Interviewer: The target is a GNAT family N-acetyltransferase from Acinetobacter: HKIIYRLIYTENGVVKGFLDGYLNPENNIAEIRAFYLLGEIQRKGVGRALFQKFYQCALNQGYAFIRLEVFNKNPSRFFYEKMGAKLTGEAELPEFGLGITELFYEWEL

The starting nanobody, numbered sequentially along its chain, is: QVQLQESGGGLVQAGGSLRLSCAASGSSLIIRAMGWYRQAPGKQREFVAISKRRRIRYAGSVKGRFTISRDNAKNTVYLQMNSLEPEDTAVYYCNVIIRWKGYWGQGTQVTVSA

Modelled complex:
Amino acid sequence: HKIIYRLIYTENGVVKGFLDGYLNPENNIAEIRAFYLLGEIQRKGVGRALFQKFYQCALNQGYAFIRLEVFNKNPSRFFYEKMGAKLTGEAELPEFGLGITELFYEWEL
Amino acid sequence: QVQLQESGGGLVQAGGSLRLSCAASGSSLIIRAMGWYRQAPGKQREFVAISKRRRIRYAGSVKGRFTISRDNAKNTVYLQMNSLEPEDTAVYYCNVIIRWKGYWGQGTQVTVSA
């Protein structure tokens, strides 16, 4: 029973980025499942704005943490760290190849 | 298996006080947060207070009247409710985050009469 909370950034009616958040009242941990920006807008502060809106939504509804999972080799992990996420866990994913792990990032609300 | 035991609810007149307790039990409890939420009839469950290792947060409607505290040796969270108003009438639920999962208590009724 997760609730999908999608934030979209557009320019002239064209979608340039989005954040898909899940709010699950049964678990009280918010999740970011997808966070995507086209390269042309990545330095305009759009990612920070999308994240901050989701952060405030989760905060106002009383969620304890925001959680995100990302492959260790995905360079987007550095953007999450810059936004203040903390690495809280790591799991091997042998079905995806040797040396591939899933990283767990969290923001404390 | 995680079990939550809530207590302390009841009937009280406006201006009165109640103290709620919620004790978590089970093996290997890595408790990351403990908090209180409430649901009045016909309303959605709403945030009241949460205590994490470094932070305590309150909903604006209860700030200054309610105090959350913890006894970490007993894995127990408390909610001291002072200056109660009829609008505080609700079922109060404990929520405990252990590792990556939240657990809800069964709820305890608080009724504040005028």
């Amino acid at each position: 029973h997760k609730i999908i909370y999608r934030l979209i950034y557009t320019e002239n009616g064209v979608v340039k980025g989005f954040l898909d958040g899940y709010l699950n009242p049964e678990n009280n941990i918010a999740e970011i499942r997808a966070f995507y920006l086209l390269g042309e807008i990545q330095r305009k502060g759009v990612g920070r704005a999308l994240f901050q809106k989701f952060y405030q939504c989760a905060l106002n509804q009383g969620y304890a943490f925001i959680r995100l999972e990302v492959f260790n080799k995905n360079p987007s992990r550095f953007f999450y760290e810059k936004m203040g996420a903390k690495l809280t866990g790591e799991a091997e994913l042998p079905e995806f190849g040797l040396g591939i792990t899933e990283l767990f990032y969290e923001w404390e609300l | 298996q995680v079990q939550l035991q809530e207590s302390g609810g009841g009937l009280v007149q406006a201006g009165g006080s109640l103290r709620l307790s919620c004790a978590a039990s089970g093996s290997s409890l890595i408790i990351r947060a403990m908090g209180w939420y409430r649901q009045a009839p016909g309303k959605q469950r709403e945030f009241v207070a949460i205590s994490k290792r470094r932070r305590i947060r309150y909903a604006g409607s209860v700030k200054g009247r309610f105090t959350i505290s913890r006894d970490n040796a007993k894995n127990t969270v408390y909610l001291q409710m002072n200056s109660l108003e009829p609008e505080d009438t609700a079922v109060y639920y404990c929520n405990v985050i252990i590792r990556w999962k939240g657990y809800w208590g069964q709820g305890t009724q608080v009724t504040v009469s005028a």

Designer: Every structure and binding effect here is inferred by computation rather than observed.

Interviewer: Do I50F, N95S and I97L together improve predicted affinity?

Designer: No, it drops sharply, and the starting design stays. In CDR2, Ile50 rests against target Ala64. In CDR3, Asn95 hydrogen-bonds to target Asn28, and Ile97 lies against target Asn28, Ile29 and Phe65. The variant has no reliable placement, so I can't single out one mutation.

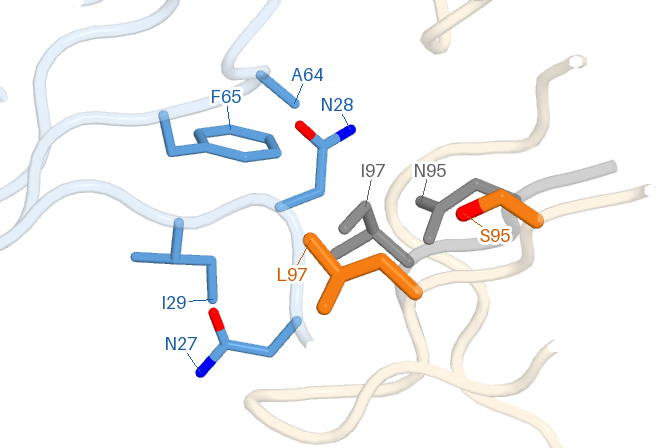
I97L and N95S near target Asn28, Ile29 and Phe65, with old side chains gray, new ones orange and target residues blue. In every panel, a dashed line is a polar contact in that particular model; the discussion ignores those that don't recur across predictions.

Interviewer: Does W100R in CDR3 strengthen or weaken the complex?

Designer: Neither, as modelled, so it isn't kept. Trp100 leans on target Thr88 and Glu106. Arginine meets target Phe104 instead, but brings its positive charge near target Arg67. The new contact may offset the losses.

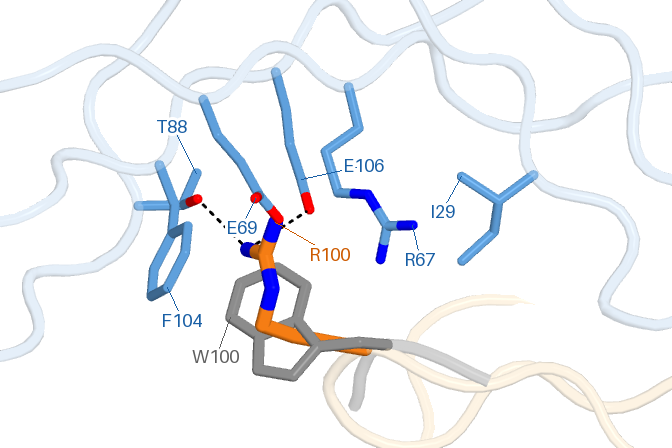
W100R near target Arg67, Thr88, Phe104 and Glu106.

Interviewer: What verdict would you give K52Y in CDR2?

Designer: Favourable; predicted binding goes up, and this becomes the working design. Like lysine, tyrosine hydrogen-bonds to the backbone of target Ala64 and Leu109 and contacts target Phe65 and Glu108. It also nestles against Ala64, while binder Arg55 gains a salt bridge to target Glu108. The ring probably fills this space better while still offering a polar tip.

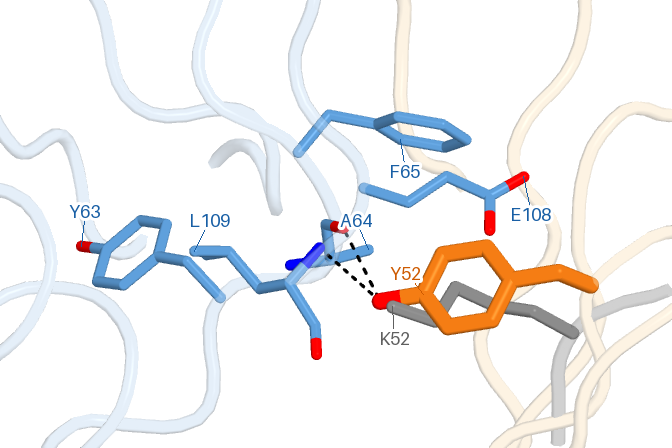
K52Y among target Ala64, Phe65, Glu108 and Leu109.

Interviewer: Rate A33S in CDR1: helps, hurts or neutral?

Designer: It hurts predicted binding and is dropped. Ala33 sits against target Phe65, whereas serine only grazes target Ala64. A hydroxyl probably suits that nonpolar spot less than a plain methyl does.

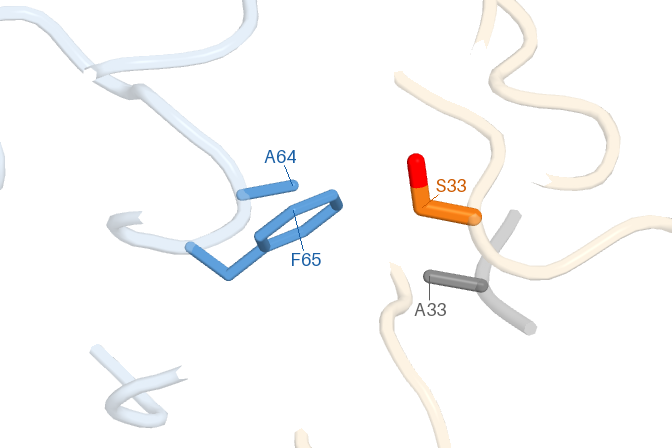
A33S beside target Ala64 and Phe65.

Interviewer: Does a variant with R32V, I50W and W100S retain, exceed or fall short of the working design's binding?

Designer: It is predicted to fall far short, with no dependable binding position. Valine cannot make the salt bridge from CDR1's Arg32 to target Glu106, tryptophan may crowd target Ala64, and serine gives up Trp100's broad contact surface. Any of these could matter.

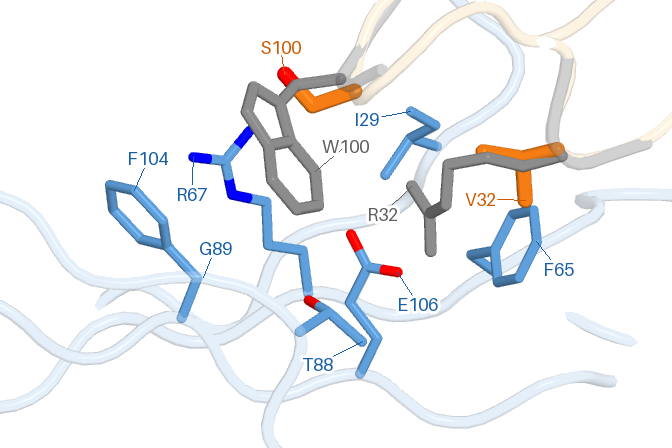
W100S and R32V overlaid on the earlier pose, near target Phe65, Arg67 and Glu106.

Interviewer: If the binder carried R32K alone, would binding get stronger?

Designer: No, it is expected to weaken, so Arg32 stays. Lysine preserves both the contact with target Phe65 and the salt bridge to target Glu106. However, binder Ala33 leaves Phe65, and Tyr52 loses its bonds to the target backbone. Those shifts may outweigh new salt bridges from binder Arg53 to target Glu106 and Glu108.

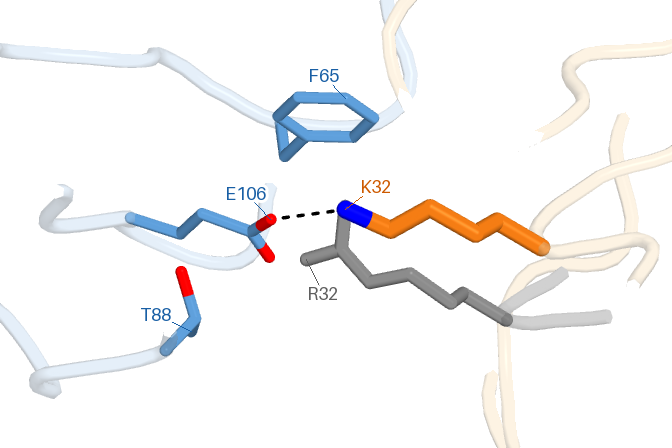
R32K near target Phe65, Thr88 and Glu106.

Interviewer: Does combining R32K with R55K and K101E improve affinity?

Designer: Yes, predicted affinity improves, and all three carry forward. Lys32 keeps arginine's partners. In CDR2, Lys55 loses the salt bridge to target Glu108 but still bonds to the backbone of target Leu109. In CDR3, Glu101 hardly meets the target, much like the lysine before it. These contacts don't explain the gain, though R32K's earlier result suggests its companions matter.

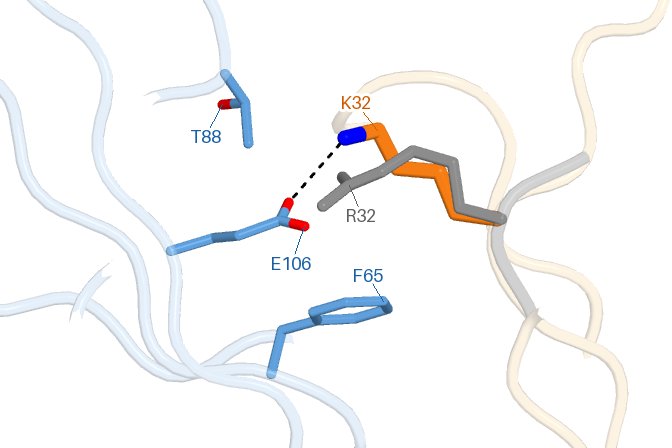
R32K, one of this variant's mutations, beside target Phe65 and Glu106.

Interviewer: Do Y52N, N95T and G102S strengthen or weaken the complex?

Designer: They weaken it greatly in the prediction, leaving its arrangement uncertain. Asparagine lacks Tyr52's ring and reach, threonine may miss Asn95's bond to target Asn28, and serine adds a side chain where CDR3's Gly102 skims target Glu26 and Asn27. Their effects can't be separated.

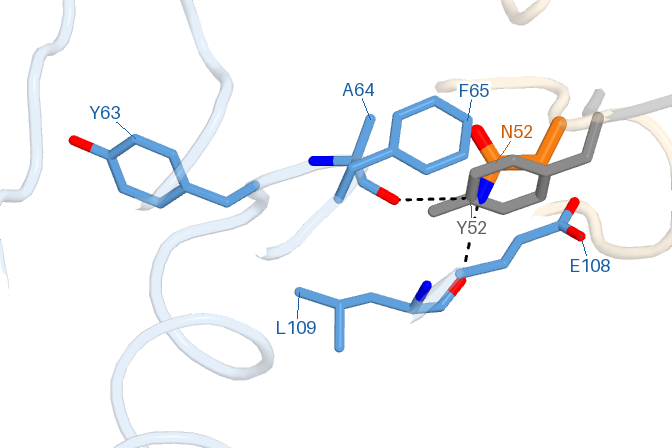
Y52N near target Ala64, Phe65, Glu108 and Leu109.

Interviewer: What is your verdict on Y52Q, R57N and I97T?

Designer: Very unfavourable; predicted binding falls, and no convincing complex emerges. Arg57 in CDR2 stretches along target Leu59 and Leu109 and hydrogen-bonds to the backbone of target Tyr63 and Leu109. Asparagine is probably too short for that, while the other mutations shrink the nonpolar surface facing target Phe65.

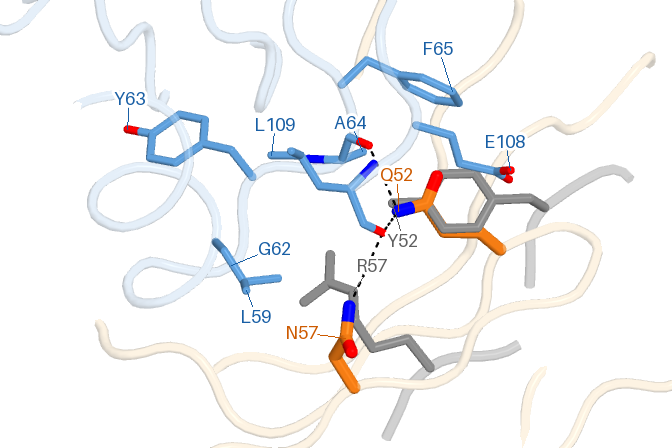
Y52Q and R57N near target Leu59, Tyr63, Phe65 and Leu109.

Interviewer: Do A33P, E101R and G102V help, hurt or make no difference?

Designer: They hurt predicted binding badly, and the variant finds no trustworthy fit. Proline constrains the backbone beside target Phe65, arginine reverses Glu101's charge, and valine removes Gly102's flexibility. Distorted loops are plausible, but the cause is unresolved.

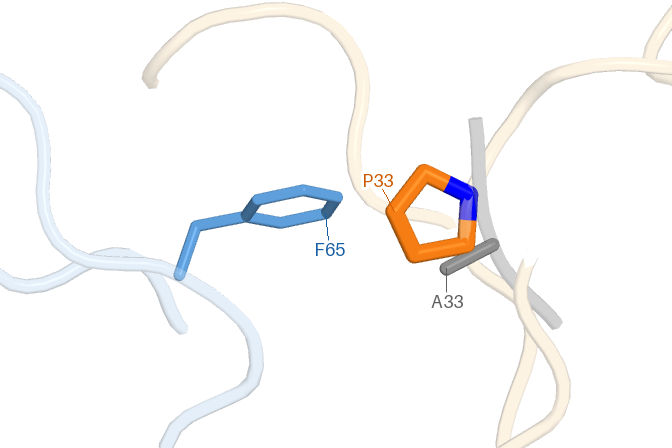
A33P overlaid on the earlier pose, beside target Phe65.

Interviewer: How do R53P, R54K and E101D compare with the working design?

Designer: The variant exceeds its predicted binding and replaces it. In CDR2, neither Arg53 nor Arg54 holds a lasting target contact; Pro53 just brushes target Glu108, and Lys54 stays free. The shorter Asp101 gains a hydrogen bond to target Asn27. Binder Arg99 also gains a backbone bond to target Arg67, though Trp100 leaves target Glu106. This variant alone can't apportion the credit.

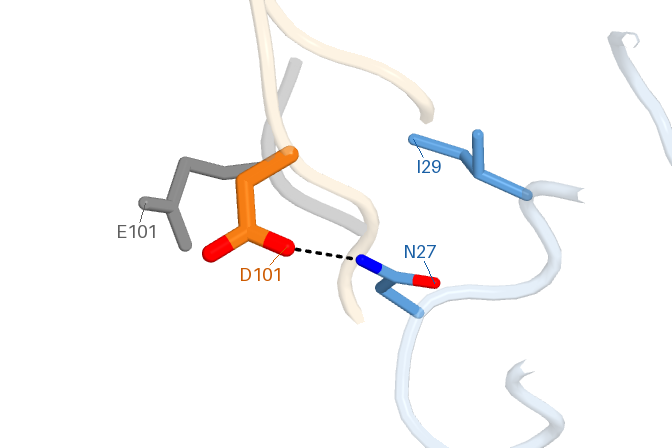
E101D near target Asn27 and Ile29.

Interviewer: Would reverting one position with P53R make binding stronger?

Designer: No, it is predicted to weaken greatly, so proline stays. Arg53 finds no lasting partner, and binder Ile50 loses its contact with target Ala64, as does the hydrogen bond from Tyr52. Since proline itself scarcely meets the target, I infer that it shapes CDR2 for its neighbours.

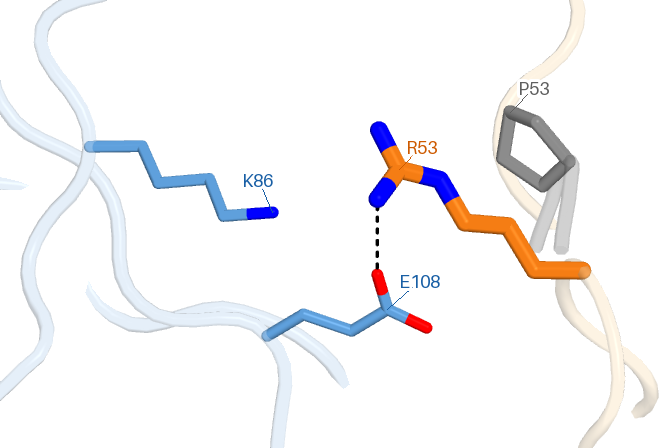
P53R near target Lys86 and Glu108.

Interviewer: Do R57W, W100Q and G102L improve affinity?

Designer: No, predicted affinity plunges, and the binder's placement is unclear. Tryptophan can't reproduce Arg57's flexible reach to the target backbone, and leucine may crowd Gly102's spot near target Asn27. Trp100 now bonds to target Arg67 through its backbone, which glutamine could in principle do too.

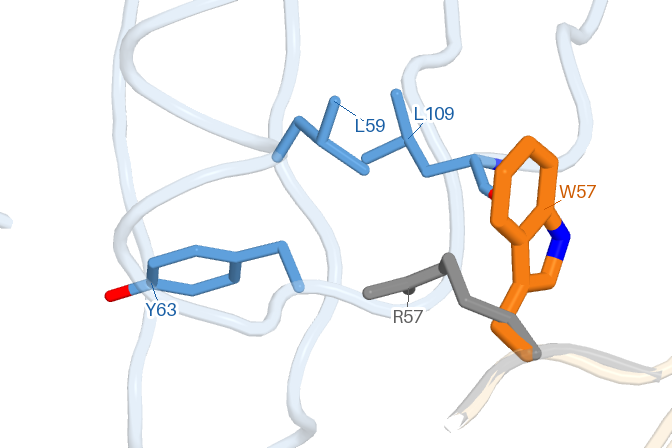
R57W overlaid on the earlier pose, near target Leu59, Tyr63 and Leu109.

Interviewer: Does R57V by itself strengthen or weaken the complex?

Designer: It weakens the modelled complex greatly, leaving no credible pose. Valine is nonpolar, like the target leucines beside Arg57, but is short and has no side-chain hydrogen-bond donor. This single mutation suggests that the position needs arginine's length, its polar end, or both.

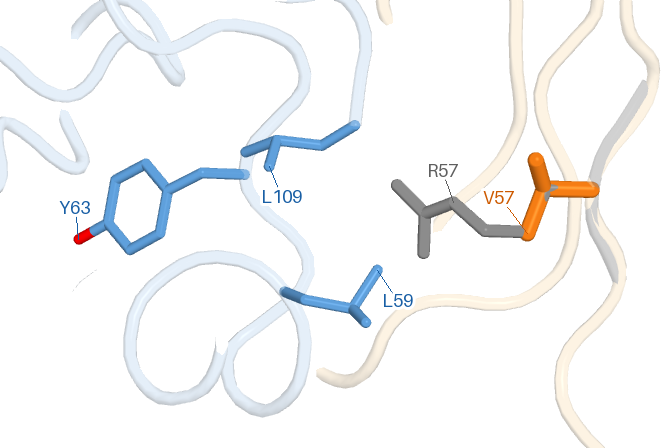
R57V overlaid on the earlier pose, near target Leu59, Tyr63 and Leu109.

Interviewer: What verdict goes to R57Y, N95R and D101R?

Designer: Strongly unfavourable; expected binding goes down, with no settled orientation. Besides replacing Arg57, the variant puts long, positive side chains where Asn95 and Asp101 hydrogen-bond to target Asn28 and Asn27. Either region could be responsible.

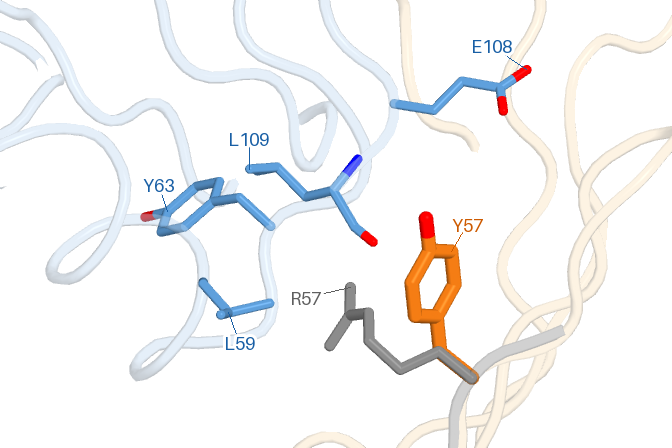
R57Y overlaid on the earlier pose, near target Leu59, Tyr63 and Leu109.

Interviewer: How would you rate K55N, R57Y and R99Q?

Designer: They hurt predicted binding severely. Asn55 loses Lys55's bonds to the backbone of target Glu108 and Leu109. Tyr57 only grazes Leu109, giving up Arg57's hydrogen bonds and its contact with target Leu59. In CDR3, Gln99 keeps its backbone bond to target Arg67, so the CDR2 losses look the likelier cause.

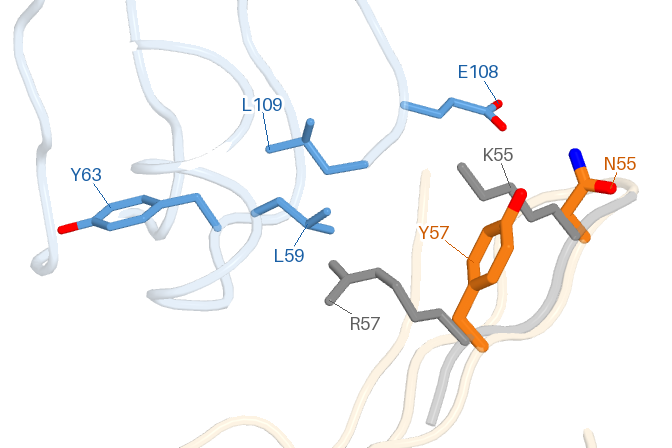
R57Y and K55N near target Leu59, Tyr63, Glu108 and Leu109.

Interviewer: Does R99G retain, exceed or fall short of the working design's binding?

Designer: It retains about the same predicted binding, so the working design stands. Glycine makes the same backbone bond to target Arg67, suggesting that this side chain contributes little.

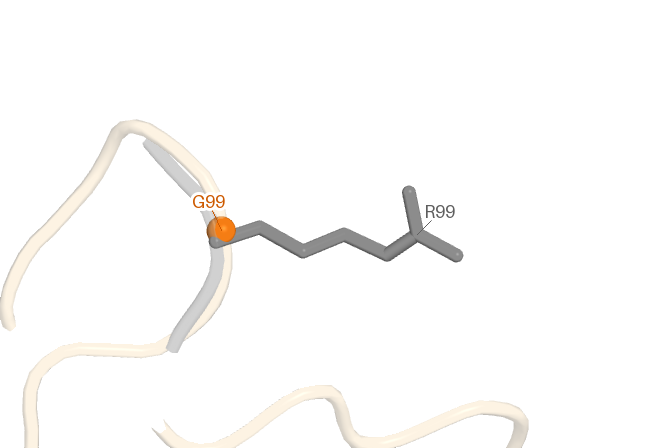
R99G, with no target residue close enough to be drawn.

Interviewer: Would Y52F, K55A and R99Y give stronger binding?

Designer: No, it is expected to weaken markedly. Phe52 keeps the ring contacts but, lacking a hydroxyl, loses the bonds to the backbone of target Ala64 and Leu109. Ala55 loses lysine's hydrogen bonds too, while Tyr99 preserves the backbone link to target Arg67. The missing CDR2 bonds probably matter, though neither loss is isolated.

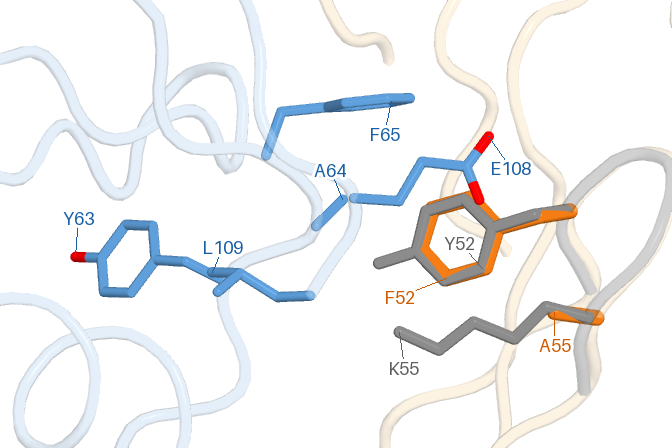
Y52F and K55A near target Ala64, Phe65, Glu108 and Leu109.

Interviewer: Which design comes out best overall?

Designer: The one carrying R32K, K52Y, R53P, R54K, R55K and K101D. It has a confidently modelled interface and is predicted to bind far better than the start: QVQLQESGGGLVQAGGSLRLSCAASGSSLIIKAMGWYRQAPGKQREFVAISYPKKIRYAGSVKGRFTISRDNAKNTVYLQMNSLEPEDTAVYYCNVIIRWDGYWGQGTQVTVSA

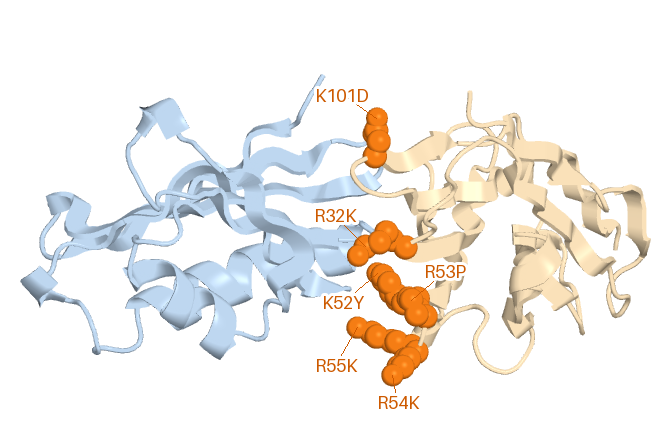
The final complex, with the target pale blue, the binder pale orange and side chains that differ from the start as orange spheres.

Interviewer: What does this target want from a binder?

Designer: The predictions favor CDR2 side chains that reach the exposed backbone around target Tyr63, Ala64, Glu108 and Leu109. That means a hydroxyl-bearing ring at Tyr52, a long donor at Lys55 and especially Arg57, with Pro53 apparently shaping the loop.

Nonpolar Ala33, Ile50 and Ile97 cover target Ala64 and Phe65, and a positive residue at binder position 32 pairs with target Glu106. Compact polar Asn95 and Asp101 bond to target Asn28 and Asn27, with framework Tyr37, Arg45, Phe47 and Trp104 adding contacts nearby. Binder positions 99 and 100 each tolerate the one substitution tried alone.

The predictions argue against replacing Arg57, reverting Pro53 or putting serine at binder position 33. Stripping the hydrogen-bond donors from positions 52 and 55, or enlarging Ile50 or Gly102, also looks risky, though that evidence comes only from combined mutations.